The target is a UPF0175 family protein from Cyanophyceae.

Target sequence: MQITIDVPDNVAQRLSAEWGDVSHRLLEILVAEAYRSGIITAPEVCQILQLPSRLETHTFLKRMKVYLNHEGSEQLVNDIQTLLQELKTH

Starting antibody Fv, numbered sequentially along each chain: VH: QVQLQQPGAELVKPGTSMKLSCKASGYTFTDHYMHWVKQRPGQGLEWIGMINPEIGNTKYNENFKSKATLTVDKSSSTAYMQFSSLTSEDSAVYYCVREDYEDGDVDGYFAYWGQGTTLTVSS VL: DIVLTQSPASLAVSLGQRATISCRASESLDWDGVLLLHWYQQKPGQPPKLLIFRASNLQSGIPVRFSGSGSRTDFTLTINPVEADDVATYYCHQYFKNPSTFGSGTKLEIK

Co-folded model of the target and the binder:
Amino acid sequence: MQITIDVPDNVAQRLSAEWGDVSHRLLEILVAEAYRSGIITAPEVCQILQLPSRLETHTFLKRMKVYLNHEGSEQLVNDIQTLLQELKTH
Amino acid sequence: QVQLQQPGAELVKPGTSMKLSCKASGYTFTDHYMHWVKQRPGQGLEWIGMINPEIGNTKYNENFKSKATLTVDKSSSTAYMQFSSLTSEDSAVYYCVREDYEDGDVDGYFAYWGQGTTLTVSS
Amino acid sequence: DIVLTQSPASLAVSLGQRATISCRASESLDWDGVLLLHWYQQKPGQPPKLLIFRASNLQSGIPVRFSGSGSRTDFTLTINPVEADDVATYYCHQYFKNPSTFGSGTKLEIK
């Protein structure tokens, strides 16, 4: 299944400049949140993101949990929170 | 000293709703997913669903989505399962179960079980 | 959903002999060499008790006469030697994906 969302142009442009592959980064964020919410299991995270090992899956989940809670630039943090809110509404 | 305390028995009439409790102690309540499991007399184990006690998000077995609602109260370290409308098919033992992990792992298993609540639904 | 098929449904074993209980999964439970299949013992009036996690790891406090083995979809719980205290029903369990599922159980008796 494909999921399509509208992102404000100014946010999309800044995310593209910082991330390059915005679609992949959004998938990573979505999958990490689905794991934290109990929707999917760790083997499912590994399968969805095509991670090479159980160890890489551990590293990913620990990094994404820490990354989502860290202070970055205020604008980048706000952009991430905006995107997460848009994903939750659908 | 991990403990999951459940009432031993509840007797209720069909058509009522009720809330089963599971009081956790001996660990940080929000650090572990909580699961619920049903067992009818003389039968096997059925997974009902789970809740992340930190954020309140849930996942249900499809067979129980219309029957059960899982919630938590962080301030009392208590998990709850509420039934929507009880029938005789709901008579069973209900366990709460803490998901446990090896150090640093993200794939868990069911190491700590409550003693179970025997629910009897009879007219 | 991952179906766990246990066999036999019941068995009777003489004290001091070996008991073997099988669990077959409808999908592989192998995640990067780790087998996400667990075993529980349940005695009447008690909650299930974890015996073996990840197919072969003995839970703390469980006697070494319990052991587990398996690969991808075929798993075995072995009790050797069987003692009177082992009279119970045994369940296999997966949490490789949601919904989490259990086998139908195997009742062990002493003959």

Every structure and every effect on binding described here comes from computation, not from experiment.

Does predicted binding survive heavy-chain Val106 to Ser intact?

Result: Yes, and it improves. In CDR-H3, valine packs against the target's Ala42, His58 and Leu61 while its backbone hydrogen-bonds to Tyr35. Serine gives up that packing, keeps the Tyr35 bond, and engages His58 through both backbone and side chain. A small hydroxyl seems to suit the polar histidine ring, even though heavy-chain Gly104 loses its own bond there. This mutant becomes the template, the best design so far, on which further substitutions are made.

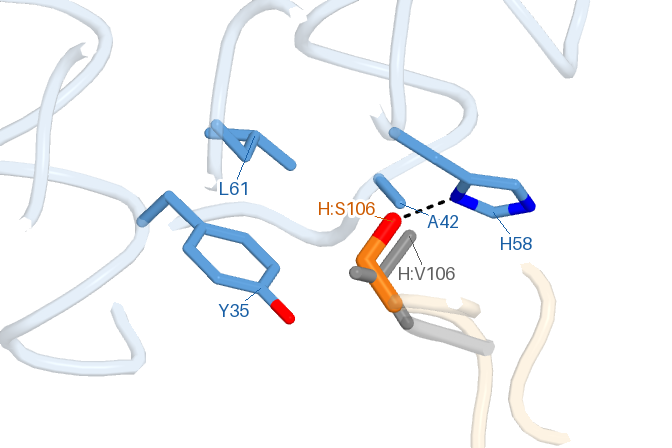
Heavy-chain Val106 to Ser beside target Tyr35, Ala42, His58 and Leu61, with the old side chain gray, the new one orange and target residues blue. Each close-up shows one of several predicted models, with close polar atoms joined by dashes; a bond that most other predictions lack is treated as absent in the text.

What's the computed binding verdict on heavy-chain Gly104 to Gln with Asp107 to Asn?

Result: Unfavorable, with much weaker predicted binding. In the template, Gly104 only grazes the target's His58, while Asp107 hydrogen-bonds to it and forms a salt bridge with Arg54. Neither replacement can be placed reliably. Removing the charge or restricting the flexible glycine could each unsettle CDR-H3. The template stays.

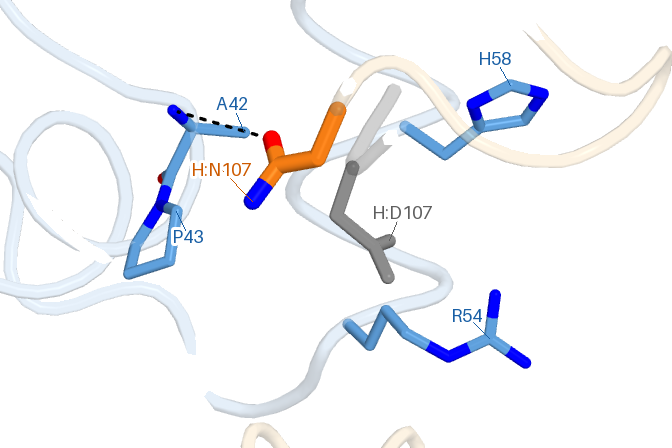
Heavy-chain Asp107 to Asn, with target Ala42, Pro43, Arg54 and His58.

Does light-chain Asp32 to Gln hurt modelled binding?

Result: Yes, it hurts, and the template is kept. This CDR-L1 aspartate lies against the target's Ser53 and Arg54 and hydrogen-bonds to the Arg54 backbone. Glutamine keeps the bond and the Ser53 contact but no longer packs against Arg54. A short, acidic side chain probably fits better beside the arginine.

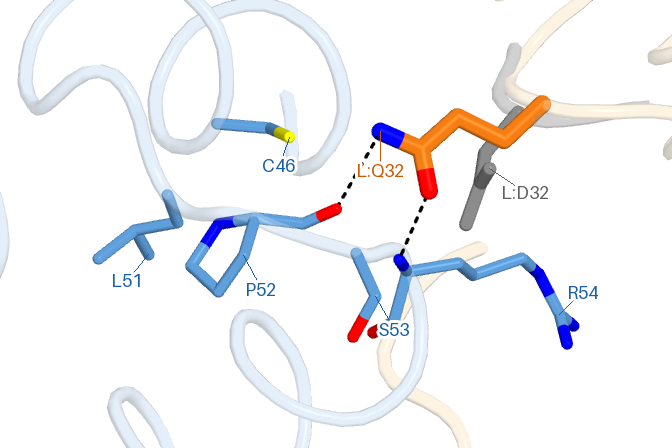
Light-chain Asp32 to Gln near target Ser53 and Arg54, with the old binder laid onto the new pose.

Is light-chain Trp31 to Tyr expected to enhance affinity, reduce it or leave it alone?

Result: It is predicted to reduce affinity. The CDR-L1 tryptophan covers the target's Ala42, Pro43, Cys46, Arg54, Thr57 and His58. Tyrosine loses Thr57 and His58, and light-chain Asn98 drops a bond to the target's Ile39 backbone. The hydroxyl may sit poorly on this largely nonpolar patch. Tryptophan remains in the template.

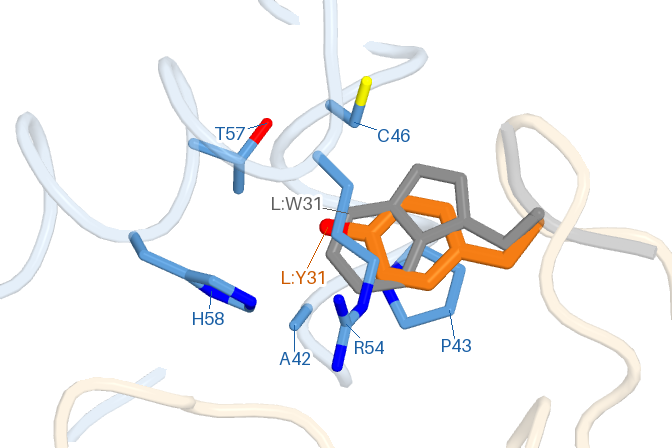
Light-chain Trp31 to Tyr, with target Ala42, Pro43, Cys46, Arg54, Thr57 and His58.

Would heavy-chain Gly104 to Glu with Ser106 to Pro count as affinity maturation in the model?

Result: No, predicted affinity erodes sharply, so the template stands. Gly104 hardly meets the target's His58, but Ser106 hydrogen-bonds to both His58 and Tyr35. The mutant gives no dependable position for either new residue. Proline removes the hydroxyl and backbone NH, and glutamate adds charge to an already acidic loop; their effects cannot be separated here.

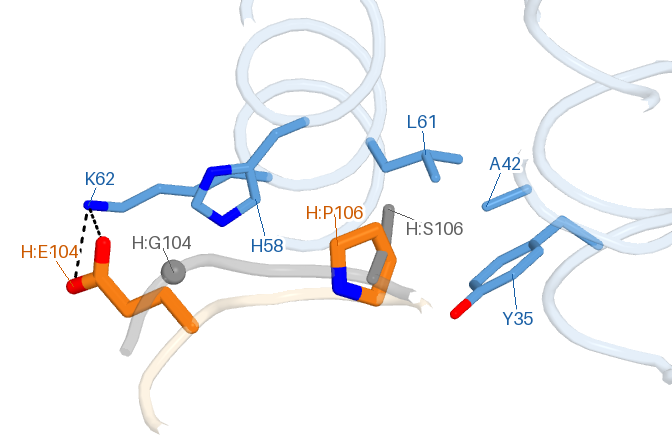
Heavy-chain Gly104 to Glu and Ser106 to Pro, with target Tyr35, Ala42, His58, Leu61 and Lys62.

Is heavy-chain Glu54 to Thr predicted to harm or help the complex?

Result: Harmful, in the model. This CDR-H2 glutamate forms a salt bridge with the target's Lys65. Threonine is shorter and uncharged, so losing that pairing is a plausible cause, although its own placement is uncertain. The template keeps glutamate.

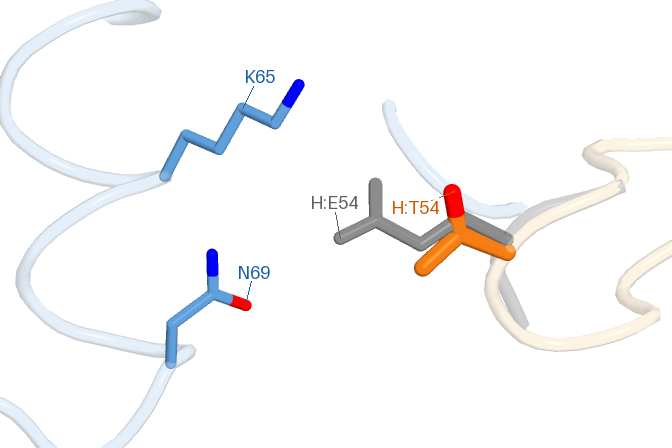
Heavy-chain Glu54 to Thr near target Lys65 and Asn69, with the mutant laid onto the earlier design's pose.

Does modelled binding come through light-chain Phe96 to Tyr with Asn98 to Leu intact?

Result: No, it weakens, and neither substitution is kept. In CDR-L3, Tyr96 reproduces phenylalanine's backbone bond to the target's Thr41 and its packing on Pro43. Leu98 trades asparagine's bonds to the backbone of Gly38 and Ile39 for contact with Thr41. A bulky hydrophobe may be ill suited to that polar backbone, but the tyrosine could also contribute.

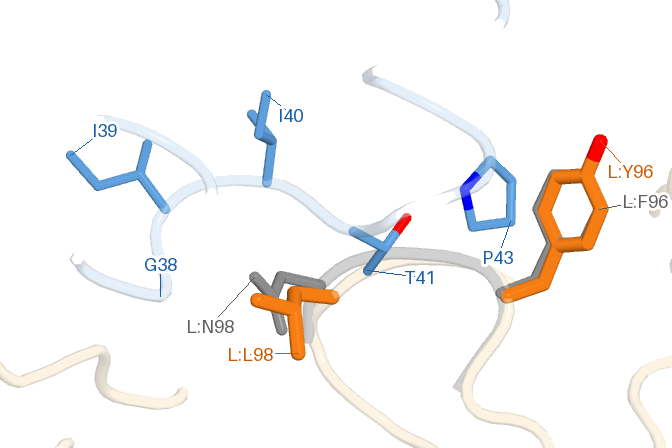
Light-chain Phe96 to Tyr and Asn98 to Leu, with target Gly38, Ile39, Ile40, Thr41 and Pro43.

What's the predicted verdict on light-chain Val34 to Leu?

Result: Unfavorable, with weaker computed binding. The CDR-L1 valine rests against the target's Arg54, whereas leucine has no well-defined placement. The longer side chain might crowd the arginine, but the contacts cannot establish this. The template is unchanged.

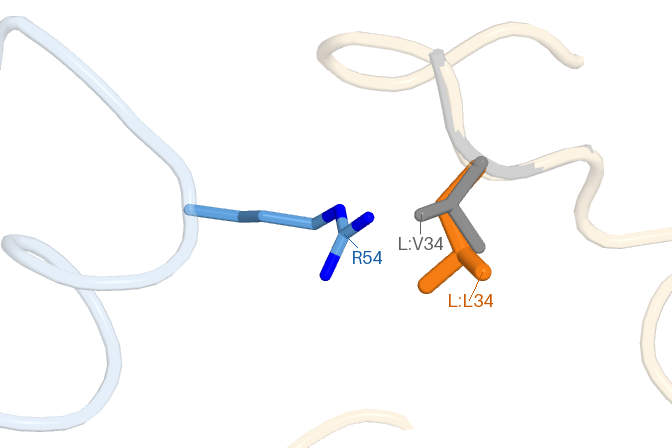
Light-chain Val34 to Leu beside target Arg54.

Does heavy-chain Tyr33 to Phe with light-chain Leu36 to Val hurt predicted binding?

Result: No, it is essentially unchanged. In CDR-H1, removing the hydroxyl exchanges a hydrogen bond to the target's Tyr35 backbone for packing against Tyr35 and Arg36. In CDR-L1, the shorter valine loses leucine's contact with Pro43. Heavy-chain Glu54 also gains a bond to the target's Asn69. Gains and losses may cancel, and neither substitution is carried forward.

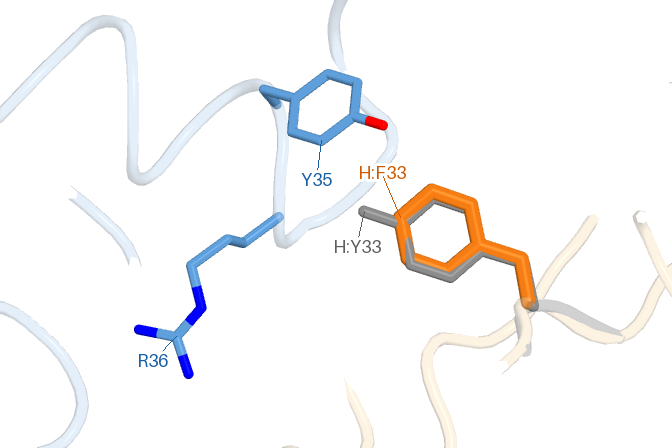
Heavy-chain Tyr33 to Phe, with target Tyr35 and Arg36.

Should heavy-chain Tyr33 to Phe with light-chain Trp31 to Phe be classed, by prediction, as affinity-enhancing, affinity-reducing or neutral?

Result: Affinity-enhancing in the model, and both substitutions enter the template. Phe33 again packs against the target's Tyr35 instead of bonding to its backbone. Phe31 keeps tryptophan's contacts except His58, and unlike tyrosine it still touches Thr57. Heavy-chain Glu54 gains the Asn69 bond, while heavy-chain residues 105 to 107 lose side-chain bonds to His58. Plain aromatic rings may suit both sites, but neither is tested alone.

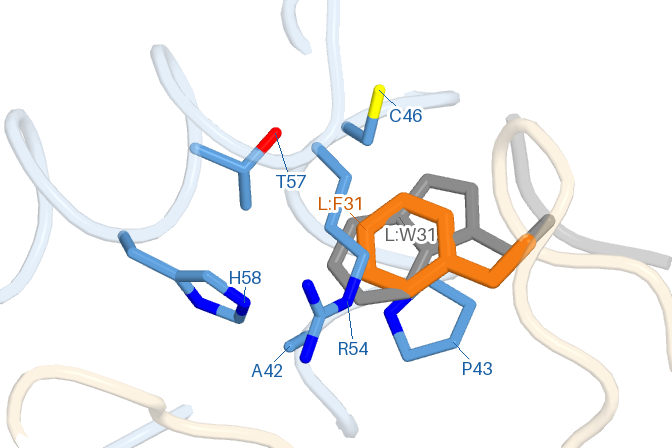
Light-chain Trp31 to Phe, with target Ala42, Pro43, Cys46, Arg54, Thr57 and His58.

Would heavy-chain Ile55 to Glu be expected to mature affinity?

Result: No, computed affinity declines, and the template holds. The CDR-H2 isoleucine packs against the target's Arg36. Glutamate forms a salt bridge with that arginine, but neighbouring heavy-chain Glu54 loses its bridge to Lys65. The new ion pair apparently fails to repay the loss of both the packing and the existing pair.

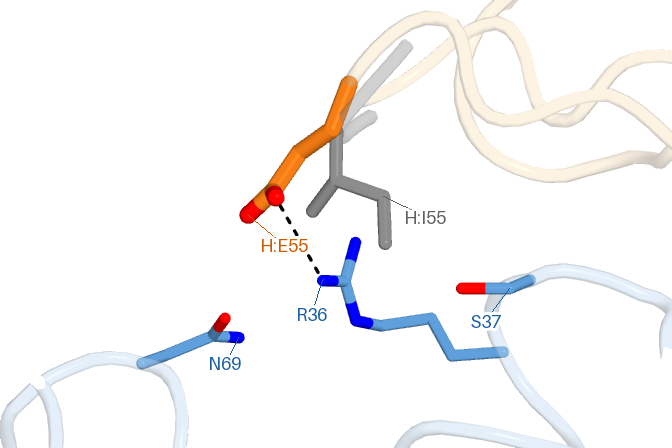
Heavy-chain Ile55 to Glu, with target Arg36, Ser37 and Asn69.

Is light-chain Asn98 to Asp harmful or helpful to the modelled complex?

Result: Very harmful, by prediction. Asparagine hydrogen-bonds to the target's Gly38 backbone, while aspartate cannot be positioned with confidence. The two are nearly the same size, so charge is the likely problem: a carboxylate would be repelled by backbone carbonyls and perhaps by the target's nearby Glu44. The substitution is dropped.

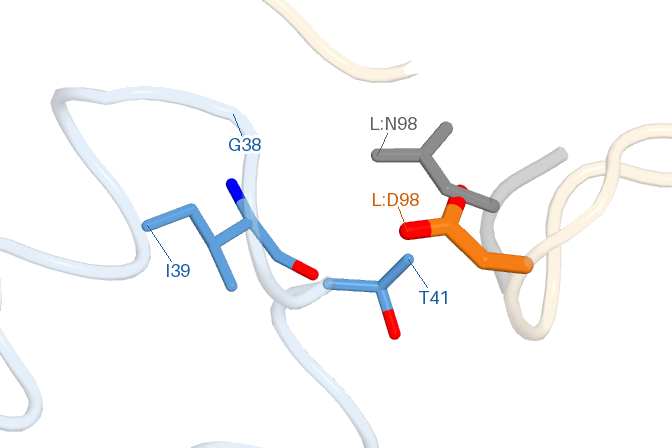
Light-chain Asn98 to Asp, with target Gly38, Ile39 and Thr41.

Does computed binding survive heavy-chain Thr58 to Ala with light-chain Asn98 to Ser?

Result: Yes, and it improves, making this mutant the template. In CDR-H2, threonine and alanine alike only brush the target's Ser37. Ser98 gives up the Gly38 bond and makes just faint contact with Gly38, Ile39, Thr41 and Glu44. That bond is evidently dispensable, and a small neutral residue may fit more easily. The contacts do not explain the gain or show which substitution provides it.

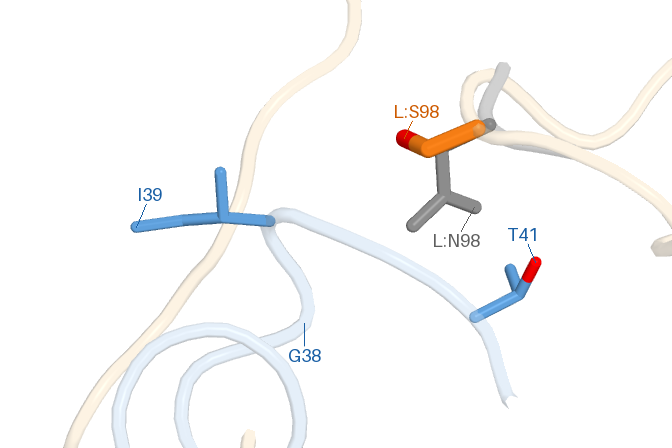
Light-chain Asn98 to Ser, with target Gly38, Ile39 and Thr41.

What's the modelled binding verdict on heavy-chain Ser106 to Pro by itself?

Result: Unfavorable, with weaker predicted binding. In the current template, serine again bonds to the target's His58 through both backbone and side chain. Proline keeps the Tyr35 backbone bond and adds packing on Leu61, but loses those His58 bonds. Heavy-chain Asp105 and Asp107 pick up bonds to the histidine, apparently without compensating. As with valine, nonpolar packing seems a poorer match here, and serine stays.

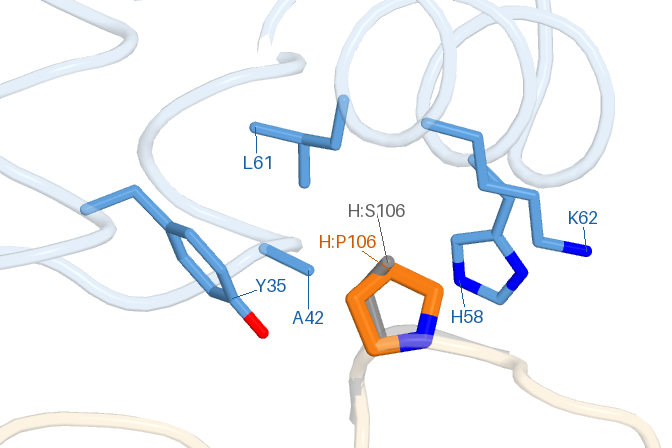
Heavy-chain Ser106 to Pro, with target Tyr35, Ala42, His58, Leu61 and Lys62.

Does heavy-chain Ser106 to Arg with light-chain Phe31 to Gln hurt computed binding?

Result: Yes, it hurts badly. Arg106 bonds to the target's Tyr35 but loses His58, as do heavy-chain Asp105 and Asp107. Gln31 touches Pro43 and Cys46 and bonds to the Pro43 backbone, but leaves Ala42, Arg54 and Thr57. Heavy-chain Asp31 gains a salt bridge with the target's Lys65. Together, a bulky cation and a missing ring probably loosen the centre of the interface. The template is retained.

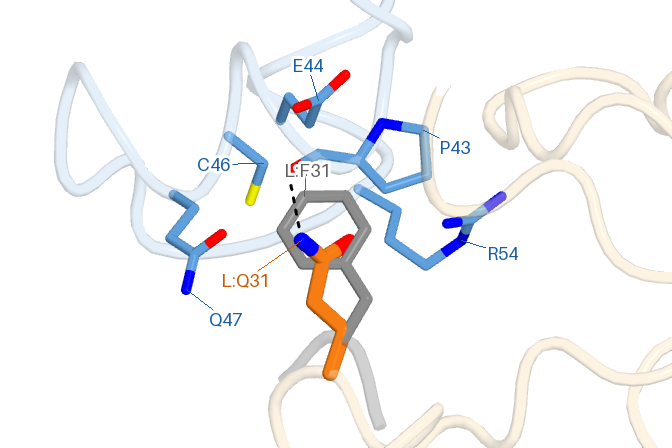
Light-chain Phe31 to Gln near target Pro43, Cys46 and Arg54, with the old binder laid onto the new pose.

Is heavy-chain Asp31 to Gly predicted to be affinity-enhancing, affinity-reducing or neutral?

Result: Affinity-neutral in the model. This CDR-H1 aspartate only skims the target's Lys65, and glycine makes no lasting contact. There seems to be little to lose at this edge of the interface. The template keeps aspartate.

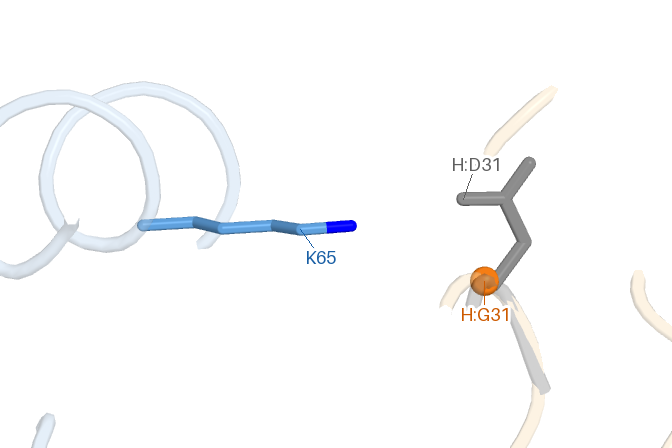
Heavy-chain Asp31 to Gly near target Lys65.

Would heavy-chain Ser106 to Pro with light-chain Asp32 to Phe mature predicted affinity?

Result: No, it falls steeply, and the template stands. Pro106 packs against the target's Tyr35, Ala42, His58 and Leu61 but again lacks serine's bonds to His58. Phe32 spreads over Cys46, Pro52, Ser53 and Arg54, giving up aspartate's charge and its bond to the Arg54 backbone. The drop exceeds that of proline alone, suggesting that broader packing cannot replace the acid beside Arg54.

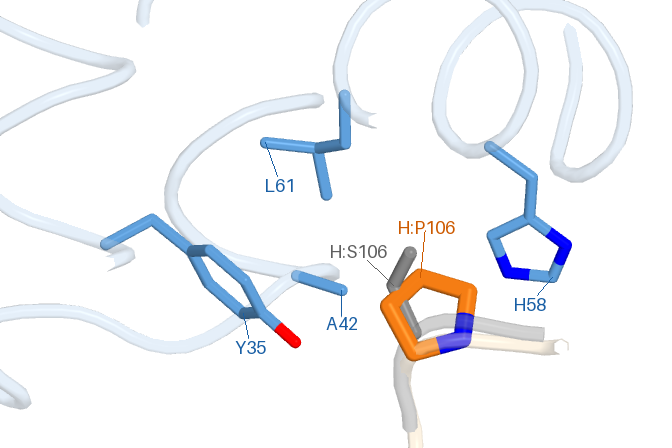
Heavy-chain Ser106 to Pro, with target Tyr35, Ala42, His58 and Leu61.

The best design overall carries heavy-chain Tyr33 to Phe, Thr58 to Ala and Val106 to Ser, with light-chain Trp31 to Phe and Asn98 to Ser. It is predicted to bind far better than the starting antibody, though its modelled interface is only moderately certain.

Final sequence: VH: QVQLQQPGAELVKPGTSMKLSCKASGYTFTDHFMHWVKQRPGQGLEWIGMINPEIGNAKYNENFKSKATLTVDKSSSTAYMQFSSLTSEDSAVYYCVREDYEDGDSDGYFAYWGQGTTLTVSS VL: DIVLTQSPASLAVSLGQRATISCRASESLDFDGVLLLHWYQQKPGQPPKLLIFRASNLQSGIPVRFSGSGSRTDFTLTINPVEADDVATYYCHQYFKSPSTFGSGTKLEIK

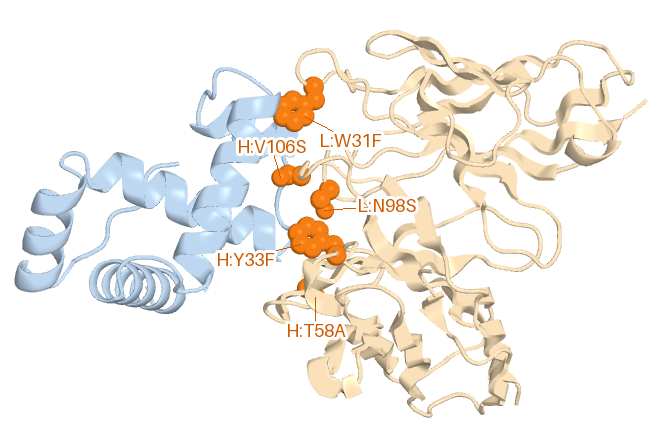
The whole final complex, with the target pale blue, the binder pale orange and side chains that differ from the start as orange spheres.

What, then, does this target want from a binder? Around its Arg54, the predictions favor acids at heavy-chain 105 and 107 and light-chain 32, with a compact valine at light-chain 34. Beside its Tyr35 and His58, they favor a small hydrogen-bonding serine at heavy-chain 106. Its patch around Ala42, Pro43, Cys46 and Thr57 suits a hydroxyl-free aromatic at light-chain 31. In CDR-H2, glutamate at 54 pairs with the target's Lys65, and isoleucine at 55 packs against Arg36. Phenylalanine at heavy-chain 33 and a small neutral residue at light-chain 98 belong to the best design, though each arrives with a partner substitution.

The predictions disfavor an acid at light-chain 98, proline at heavy-chain 106, and a new salt bridge that costs existing contacts. Replacing heavy-chain Gly104, placing arginine at heavy-chain 106, and putting glutamine at light-chain 31 or leucine at light-chain 98 also call for caution, although these are seen only in double mutants.